# Side-chain changes in a minibinder against hydroxyacylglutathione hydrolase

The starting design is a 90-residue helical minibinder that lays its second helix against a largely helical patch of hydroxyacylglutathione hydrolase from Idiomarina loihiensis. Every complex described here is modelled, and every binding outcome is a prediction rather than a measurement.

Target sequence: MRVHAIEAFDDNYIWAIETNDKDKVIIVDPGEAQPVQQWLEQNSKSIETILVTHHHYDHTGGIAELIEQSPCPVIGPENPEIKTLTKTVTEGDELTVGGIQWQVLTTPGHTLDHISFYTPGFLFCGDTLFSGGCGRMFEGTPEQFTQSLLKLRKLPGETRVFCAHEYTQANVNFALKVEPENAVLQSYAEKVRMLREQEQITLPSTLQLELAINPFLRFDQKSVIAAANKHAESVKNSPEDVFYTIRQWKDNA

Starting design: SELSEKNKKILLEIINELREIFKEIMKSDDEDSRNFGLTMNLGADQLEVPFVRSDKEFTLESIDEIIKMTDEFFKKFEKELIKFLKKALQ

Folding the sequences together gives this model.
């Protein structure tokens, strides 16, 4: 299964997924129509289905224009702000699109409506999980976000992580403040720096990598707990408290 | 060009073979082995970065940079391998 990055806005990724029909692709989170239309023309493709992770405009803003030109199913979470949906899905739903069997995972935290799409080897997690980071907590609670991240953490380590933003350099720079002695993180930071200096994308990552470097998946590691406790000048032991401390630390950094 | 397309292809094949070795190490049941494999696989990825800018010619400065990166990679490999062996033999 081949996946292509379509850059949109300043730092968004719209993902184009090849299907069992070589002329058609699945489009994930098309916040902007024009980059998608240009990519489709250049590659002689059409849209089979649009998948939506959550309601934010930079993930949905291009849908109306795209489906006006070429009607297709629009599948996402139940939310009245996503007026273009043709089908809603939630936790435990399975769907077959493009000859691919998808598992739907609810992943609230960044927003309450947030879902992620999984098939073996591939995770499309929108703004829940980034490389080296996680989304800002706009609507959810620390408990909800922690449970969402634990759900994703259980997926196989070889799973490629296709998140929606090119935040990796900033995320890794913060992660180094949390775990400055983490050797895998130091090596990843160097790779990311080199890629970004040449304006190259850093995605996808893998869950195995994220488990080794991402403080928002490492909230049960002694080093991350110690860093959180030092920063808060208090004792934090629960996963939710460590996660929230790290999230607030990054928000105020 | 300071690096022919044939030599570029050979170097990329070598980098890919190193990456495949480290990917096998990353499948280990042992966390230290997995982290060693991850560290070195990321190092191999760094060696590839100059070649991903497909339409730029290589200059004498870029060849010197590639040589320096290769030297640093193998110095890091030696350091990490020794560290891994010391832990594995205890």
């Amino acid at each position: 299964m081949r996946v292509h990055a379509i850059e949109a806005f300043d730092d968004n990724y719209i993902w184009a997924i090849e299907t069992n029909d070589k002329d058609k692709v699945i489009i994930v989170d098309p916040g902007e129509a024009q980059p998608v239309q240009q990519w489709l023309e250049q590659n002689s493709k059409s849209i089979e289905t649009i998948l939506v992770t959550h309601h934010h405009y930079d993930h949905t803003g291009g849908i109306a224009e795209l489906i006006e030109q070429s009607p297709c199913p629009v599948i996402g979470p139940e939310n009245p702000e996503i007026k273009t949906l043709t089908k809603t899905v939630t936790e435990g739903d399975e769907l077959t699109v493009g000859g691919i069997q998808w598992q739907v995972l609810t992943t609230p935290g960044h927003t309450l409506d947030h879902i992620s799409f999984y098939t073996p080897g591939f995770l499309f997690c929108g703004d829940t999980l980034f490389s080296g980071g996680c989304g800002r907590m706009f609507e959810g609670t620390p408990e909800q976000f922690t449970q969402s991240l634990l759900k994703l953490r259980k997926l196989p380590g070889e799973t490629r992580v296709f998140c929606a933003h090119e935040y990796t350099q900033a995320n890794v720079n913060f992660a180094l403040k949390v775990e400055p002695e983490n050797a895998v993180l130091q090596s990843y930071a160097e790779k990311v720096r080199m890629l970004r200096e040449q304006e190259q994308i850093t995605l996808p990552s893998t869950l195995q990598l994220e488990l080794a470097i991402n403080p928002f998946l490492r909230f049960d590691q002694k080093s991350v707990i110690a860093a959180a406790n030092k920063h808060a000048e208090s004792v934090k032991n629960s996963p939710e408290d460590v996660f929230y401390t790290i999230r607030q630390w990054k928000d105020n950094a | 060009s300071e690096l022919s397309e044939k030599n570029k292809k050979i170097l990329l094949e070598i980098i890919n073979e190193l990456r495949e070795i480290f990917k096998e190490i990353m499948k280990s049941d042992d966390e230290d082995s997995r982290n060693f494999g991850l560290t070195m696989n990321l190092g191999a990825d760094q060696l590839e970065v100059p070649f991903v800018r497909s339409d730029k010619e290589f200059t004498l400065e870029s060849i010197d940079e590639i040589i320096k990166m290769t030297d640093e990679f193998f110095k890091k490999f030696e350091k990490e391998l020794i560290k891994f062996l010391k832990k594995a033999l205890q």

Along that helix, binder Asn35, Leu38 and Leu42 cover a surface formed by target Val184, Ser187, Tyr188 and Leu209. Binder Asp45 forms a salt bridge with target Lys191, while binder Gln46 and Val49 reach target Met194. The flanking helices add contacts at the edges. Each step changes the working design, the best binder so far.

## Asparagine 35 to tyrosine

Binder Asn35 rests against target Val184. If it becomes tyrosine, the complex is predicted to form less readily. The ring keeps that contact and adds target Ala212, so the contacts alone do not explain the loss. Asparagine stays.

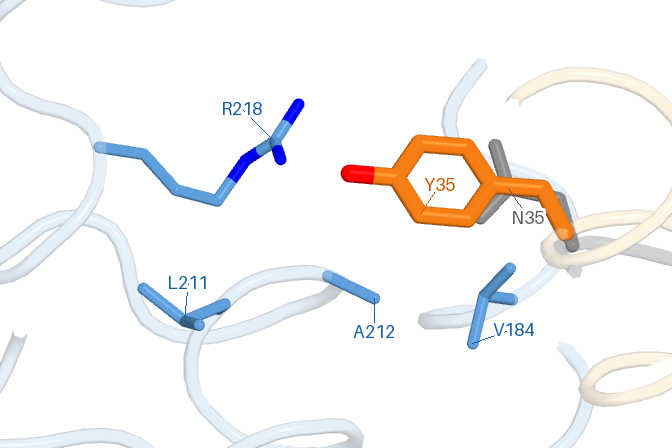
Asparagine 35 (gray) to tyrosine (orange), with target Val184, Leu211, Ala212 and Arg218 in blue. Dashes in these pictures mark polar contacts in a single prediction; some don't hold up in repeat predictions, and the text doesn't count them.

## Valine 49 to phenylalanine

Binder Val49 lies against target Met194 and Leu195. With phenylalanine here, predicted affinity stays about the same. The ring meets the same partners, suggesting that valine already supplies enough nonpolar surface, and valine is kept.

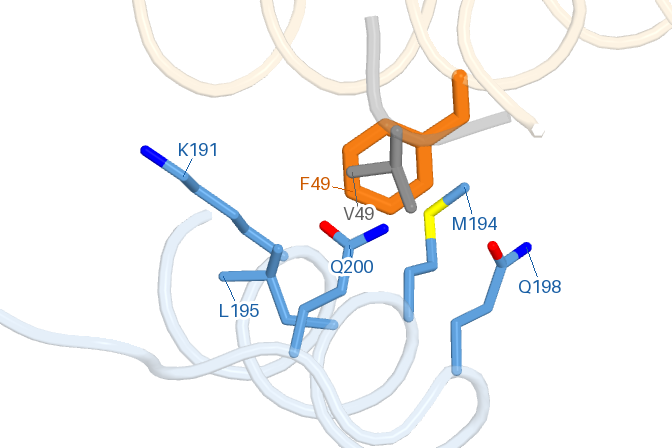
Valine 49 to phenylalanine, near target Met194 and Leu195.

## Methionine 26 to serine and methionine 69 to phenylalanine

Binder Met26, in the first helix, leans on target Gln208 and hydrogen-bonds to it through the backbone; binder Met69, in the third, touches target Met194. Together, these changes weaken the modelled interaction and are dropped. Ser26 keeps only the hydrogen bond, Phe69 retains its partner, and binder Leu38 loses target Leu209. Reduced packing may be responsible, but neither change is tested alone.

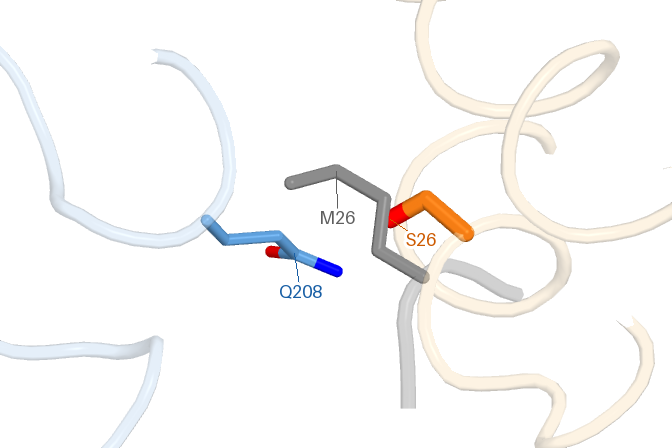
Methionine 26 to serine, beside target Gln208.

## Leucine 38 to glutamate

Binder Leu38 sits on target Val184 and Leu209. Computationally, the glutamate variant binds far less favorably than the working design and is discarded. It finds no reliable placement on the target, plausibly because burying a charge against these nonpolar residues is costly.

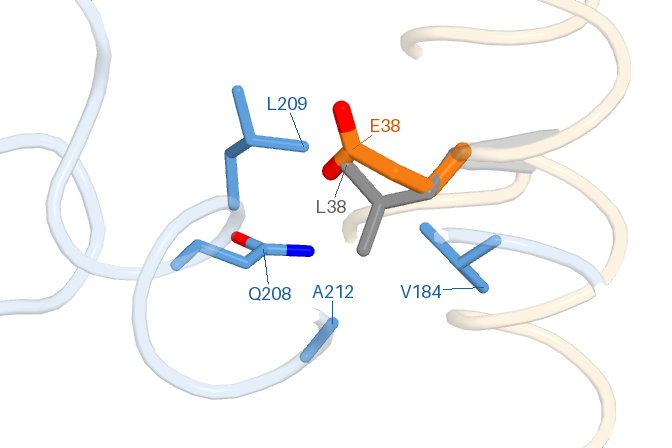
Leucine 38 to glutamate, with target Val184, Gln208, Leu209 and Ala212.

## Leucine 38 to methionine

The same leucine, against target Val184 and Leu209, now becomes methionine. Our model estimates little change in binding. Methionine keeps both partners and adds target Gln208 and Ala212, while binder Met26 loses its packing against Gln208. Another sizeable nonpolar side chain seems an adequate substitute, but leucine remains.

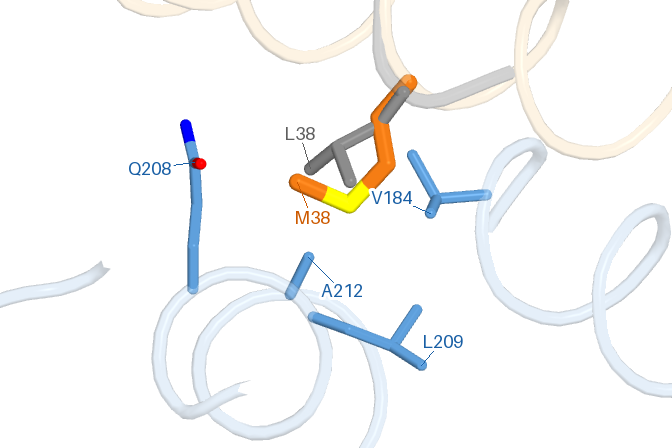
Leucine 38 to methionine, with target Val184, Gln208, Leu209 and Ala212.

## Threonine 39 to lysine

Binder Thr39, in the second helix, makes a backbone hydrogen bond to target Ser187. If it becomes lysine, the complex is expected to form less readily. Lysine trades that bond for contact with target Ala183 and Val184, which probably offer its charge little compensation. The change is not kept.

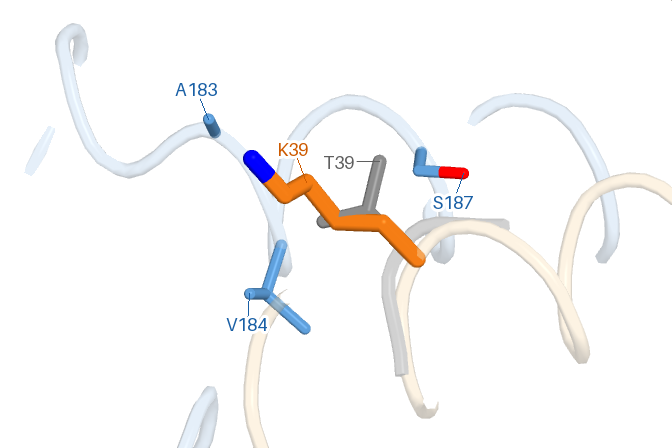
Threonine 39 to lysine, with target Ala183, Val184 and Ser187.

## Glycine 43 to threonine

Binder Gly43, midway along the second helix, only grazes target Ser187. With threonine here, computed affinity stays roughly put. A hydrogen bond to Ser187 appears, perhaps offset by lost packing of binder Arg53 on target Gln198 and binder Met69 on target Met194. Glycine stays.

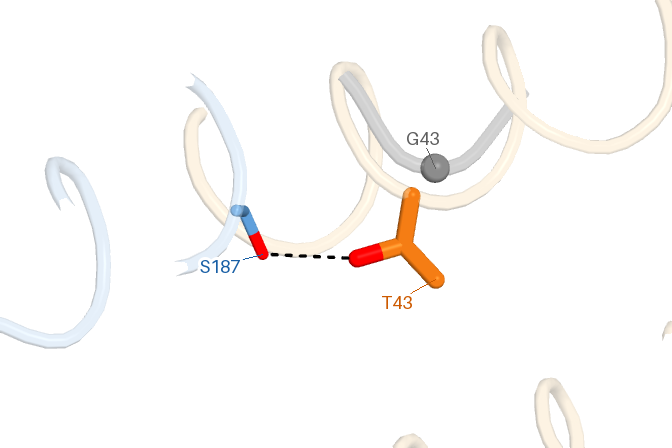
Glycine 43 to threonine, beside target Ser187.

## Isoleucine 66 to alanine

Binder Ile66, in the third helix, has no lasting contact with the target. Changing it to alanine weakens the predicted interaction, so isoleucine is retained. Alanine also stays clear of the target, yet binder Gln46 loses its hydrogen bond to the backbone of target Ser187. The larger side chain may help hold the binder's helices in position.

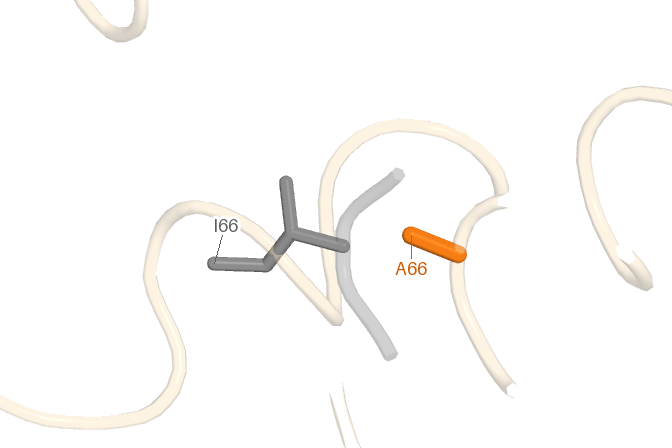
Isoleucine 66 to alanine, with no target residue near enough to draw.

## Proline 50 to leucine

Binder Pro50, late in the second helix, brushes target Gln198. Computationally, the leucine variant binds more favorably than the working design and replaces it. Leu50 settles against target Met194, and binder Arg53 gains a hydrogen bond to target Gln200. In exchange, binder Thr39 loses its bond to target Ser187, and binder Arg53 and Met69 stop packing against target Gln198 and Met194, respectively. Leucine may help both by covering the methionine and by removing a proline that strains the helix.

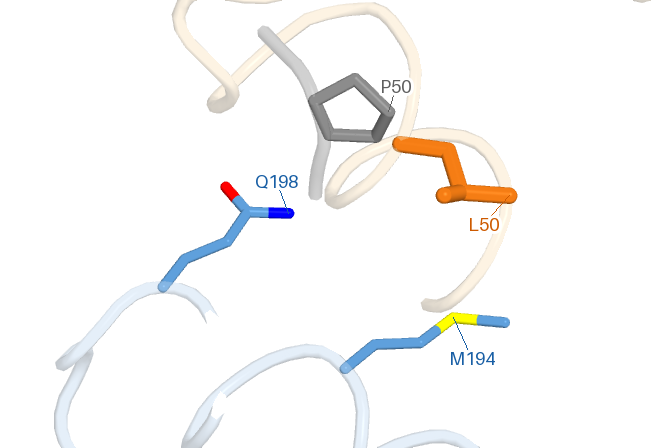
Proline 50 to leucine, with target Met194 and Gln198.

## Isoleucine 66 to valine

Binder Ile66, still away from the target, is shortened to valine. Our model estimates that binding is essentially unchanged, and isoleucine stays. Valine makes no regular target contact; binder Leu42 gains target Leu209 while binder Leu50 loses target Met194. Unlike alanine, valine may keep enough bulk to support the fold.

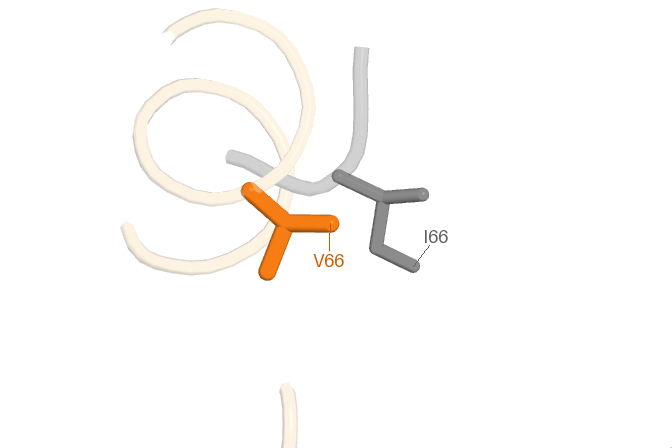
Isoleucine 66 to valine, with the old binder overlaid on the new pose and no target residue in range.

## Glycine 43 to glutamine

Binder Gly43 still only skims target Ser187. If it becomes glutamine, the complex is predicted to form about as readily. Glutamine engages Ser187 no more closely, although binder Leu42 gains target Leu209. As with threonine, a side chain seems tolerated without benefit, and glycine remains.

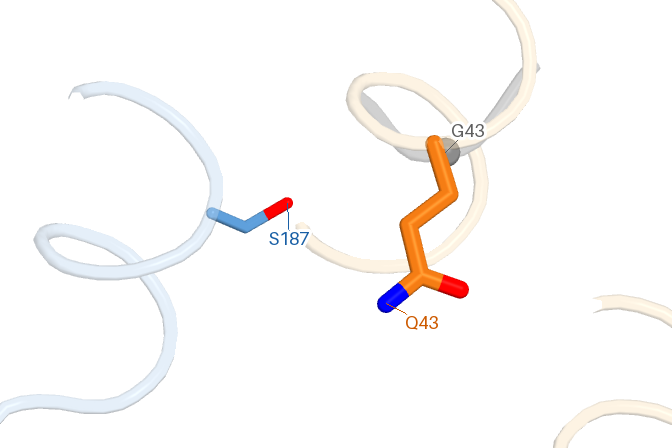
Glycine 43 to glutamine, beside target Ser187.

## Asparagine 7 to leucine and threonine 39 to isoleucine

Binder Asn7, in the first helix, has no stable target contact, and binder Thr39 now only grazes target Val184 and Ser187. With both changes, predicted affinity increases, and both enter the working design. Leu7 remains off the interface, while Ile39 lies against target Ala183 and Val184. Isoleucine plausibly suits this nonpolar pair better than lysine does, though its contribution cannot be separated from that of Leu7.

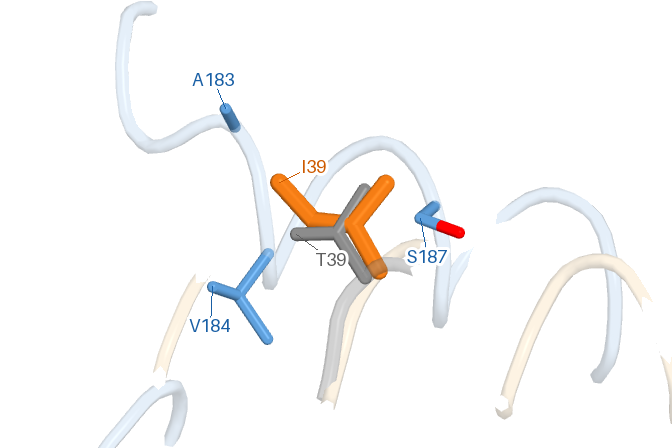
Threonine 39 to isoleucine, with target Ala183, Val184 and Ser187.

## Leucine 38 to glycine

Binder Leu38 now contacts target Val184, Gln208 and Leu209. Changing it to glycine greatly weakens the modelled interaction. The binder adopts a different pose, with Gly38 just brushing target Tyr57. Together with the glutamate and methionine results, this suggests that a large nonpolar side chain here anchors the binder. Leucine is kept.

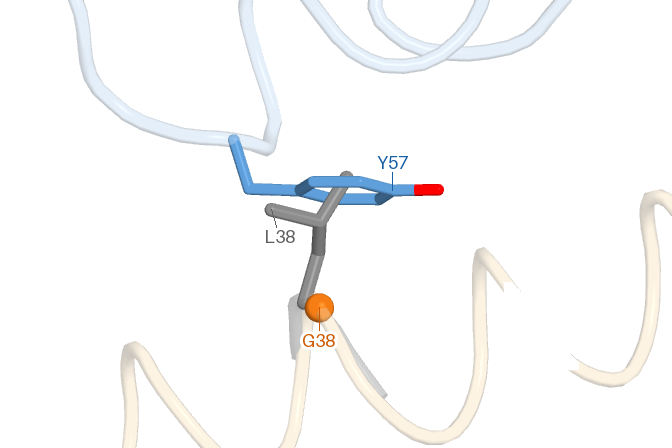
Leucine 38 to glycine, near target Tyr57, with the old binder overlaid on the new pose.

## Phenylalanine 77 to tyrosine

Binder Phe77, in the third helix, makes no persistent target contact. Computationally, the tyrosine variant binds far more favorably and becomes the working design. Tyr77 rests on target Ala183 and Ser187 and hydrogen-bonds to the Ser187 backbone, while binder Glu80 also reaches Ala183. The added hydroxyl probably ties the ring to the target and draws this helix into the interface.

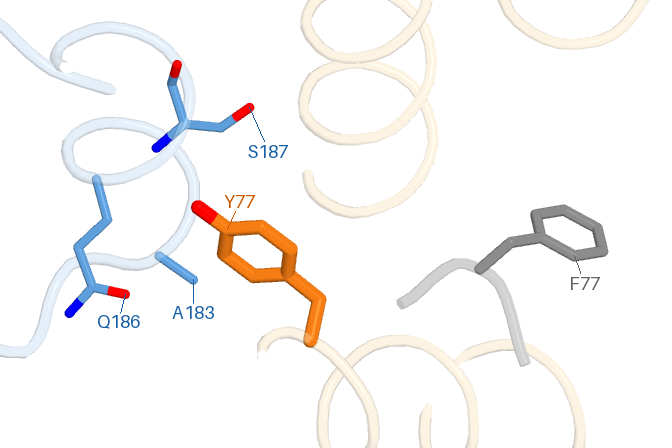
Phenylalanine 77 to tyrosine, near target Ala183, Gln186 and Ser187, with the old binder overlaid on the new pose.

## Lysine 76 to asparagine

Binder Lys76, next to the tyrosine, lies along target Gln186. Our model estimates that asparagine here sharply diminishes binding, so lysine stays. Asn76 has no consistent target partner, and binder Tyr77 loses its packing and hydrogen bond. The long lysine side chain may help seat this part of the helix.

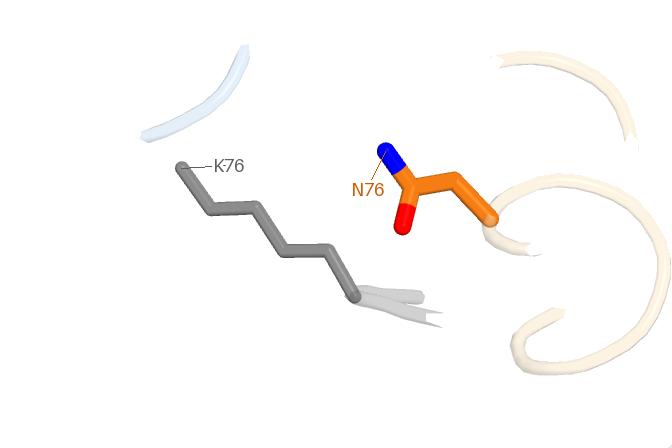
Lysine 76 to asparagine, with the old binder overlaid on the new pose and no target residue in range.

## Methionine 26 to leucine and tyrosine 77 to aspartate

Binder Met26 touches and hydrogen-bonds to target Gln208, while binder Tyr77 engages target Ala183 and Ser187. If the binder undergoes both changes, the complex is expected to form far less readily. Leu26 still touches Gln208 but lacks the backbone bond, and Asp77 holds no steady contact. Losing the tyrosine is a likely cause, although this step does not isolate it. Neither change is kept.

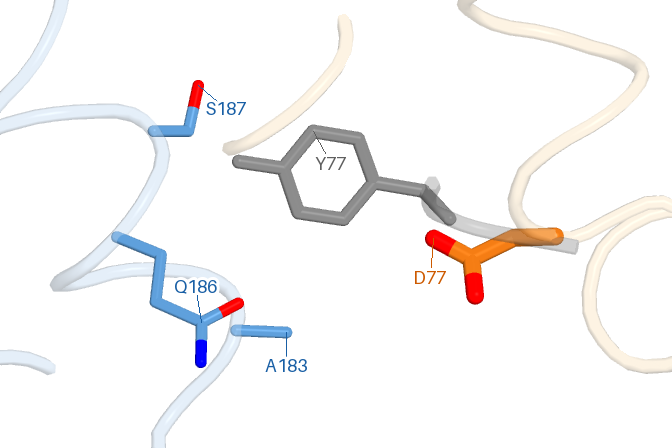
Tyrosine 77 to aspartate, with target Ala183, Gln186 and Ser187.

## Glutamate 61 to aspartate

Binder Glu61, in the third helix, lies outside the interface. With aspartate here, predicted affinity holds about level. The shorter side chain keeps the charge and likewise lacks a target partner, which probably explains the indifference. Glutamate remains.

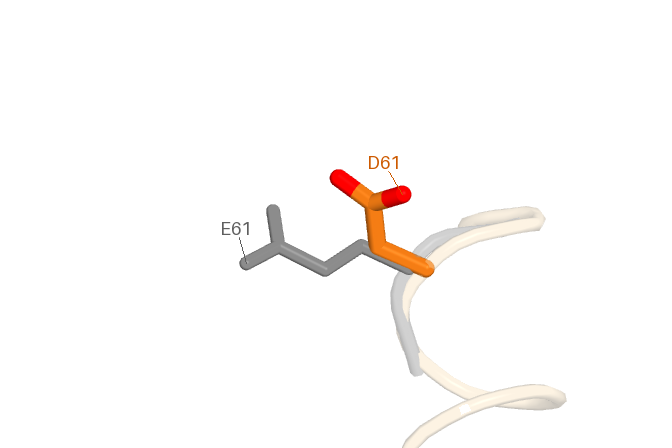
Glutamate 61 to aspartate, with no target residue near enough to draw.

## The final design and what the target favors

The best design carries asparagine 7 to leucine, threonine 39 to isoleucine, proline 50 to leucine and phenylalanine 77 to tyrosine. It is predicted to bind far better than the start, through a confidently modelled interface.

Final design: SELSEKLKKILLEIINELREIFKEIMKSDDEDSRNFGLIMNLGADQLEVLFVRSDKEFTLESIDEIIKMTDEFFKKYEKELIKFLKKALQ

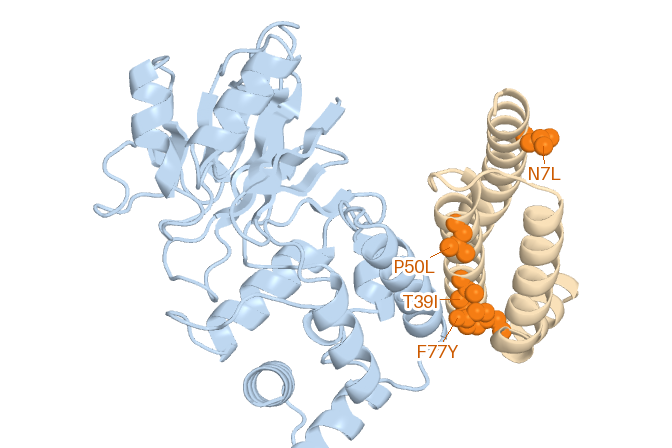
The whole final complex, with the target pale blue, the binder pale orange and the changed side chains as orange spheres.

The predictions favor a largely nonpolar face on the binder's second helix. Position 38 wants leucine or methionine against target Val184 and Leu209, and position 50 prefers leucine to proline beside target Met194. Valine suffices at 49, and isoleucine at 39 is favored at least alongside Leu7. Binder Leu42, Asp45 and Gln46 supply central packing, a salt bridge and hydrogen bonds, though none is varied here. On the third helix, the predictions favor lysine at 76 and tyrosine at 77, whose hydroxyl can reach the backbone of target Ser187, with isoleucine or valine at 66 as likely internal support.

They disfavor glutamate or glycine at binder position 38, lysine at 39, tyrosine at 35, alanine at 66 and asparagine at 76. Both paired changes that replace binder Met26 also fare worse, including the one placing aspartate at 77. Extra contacts alone, as at positions 35 and 43, do not ensure better predicted binding.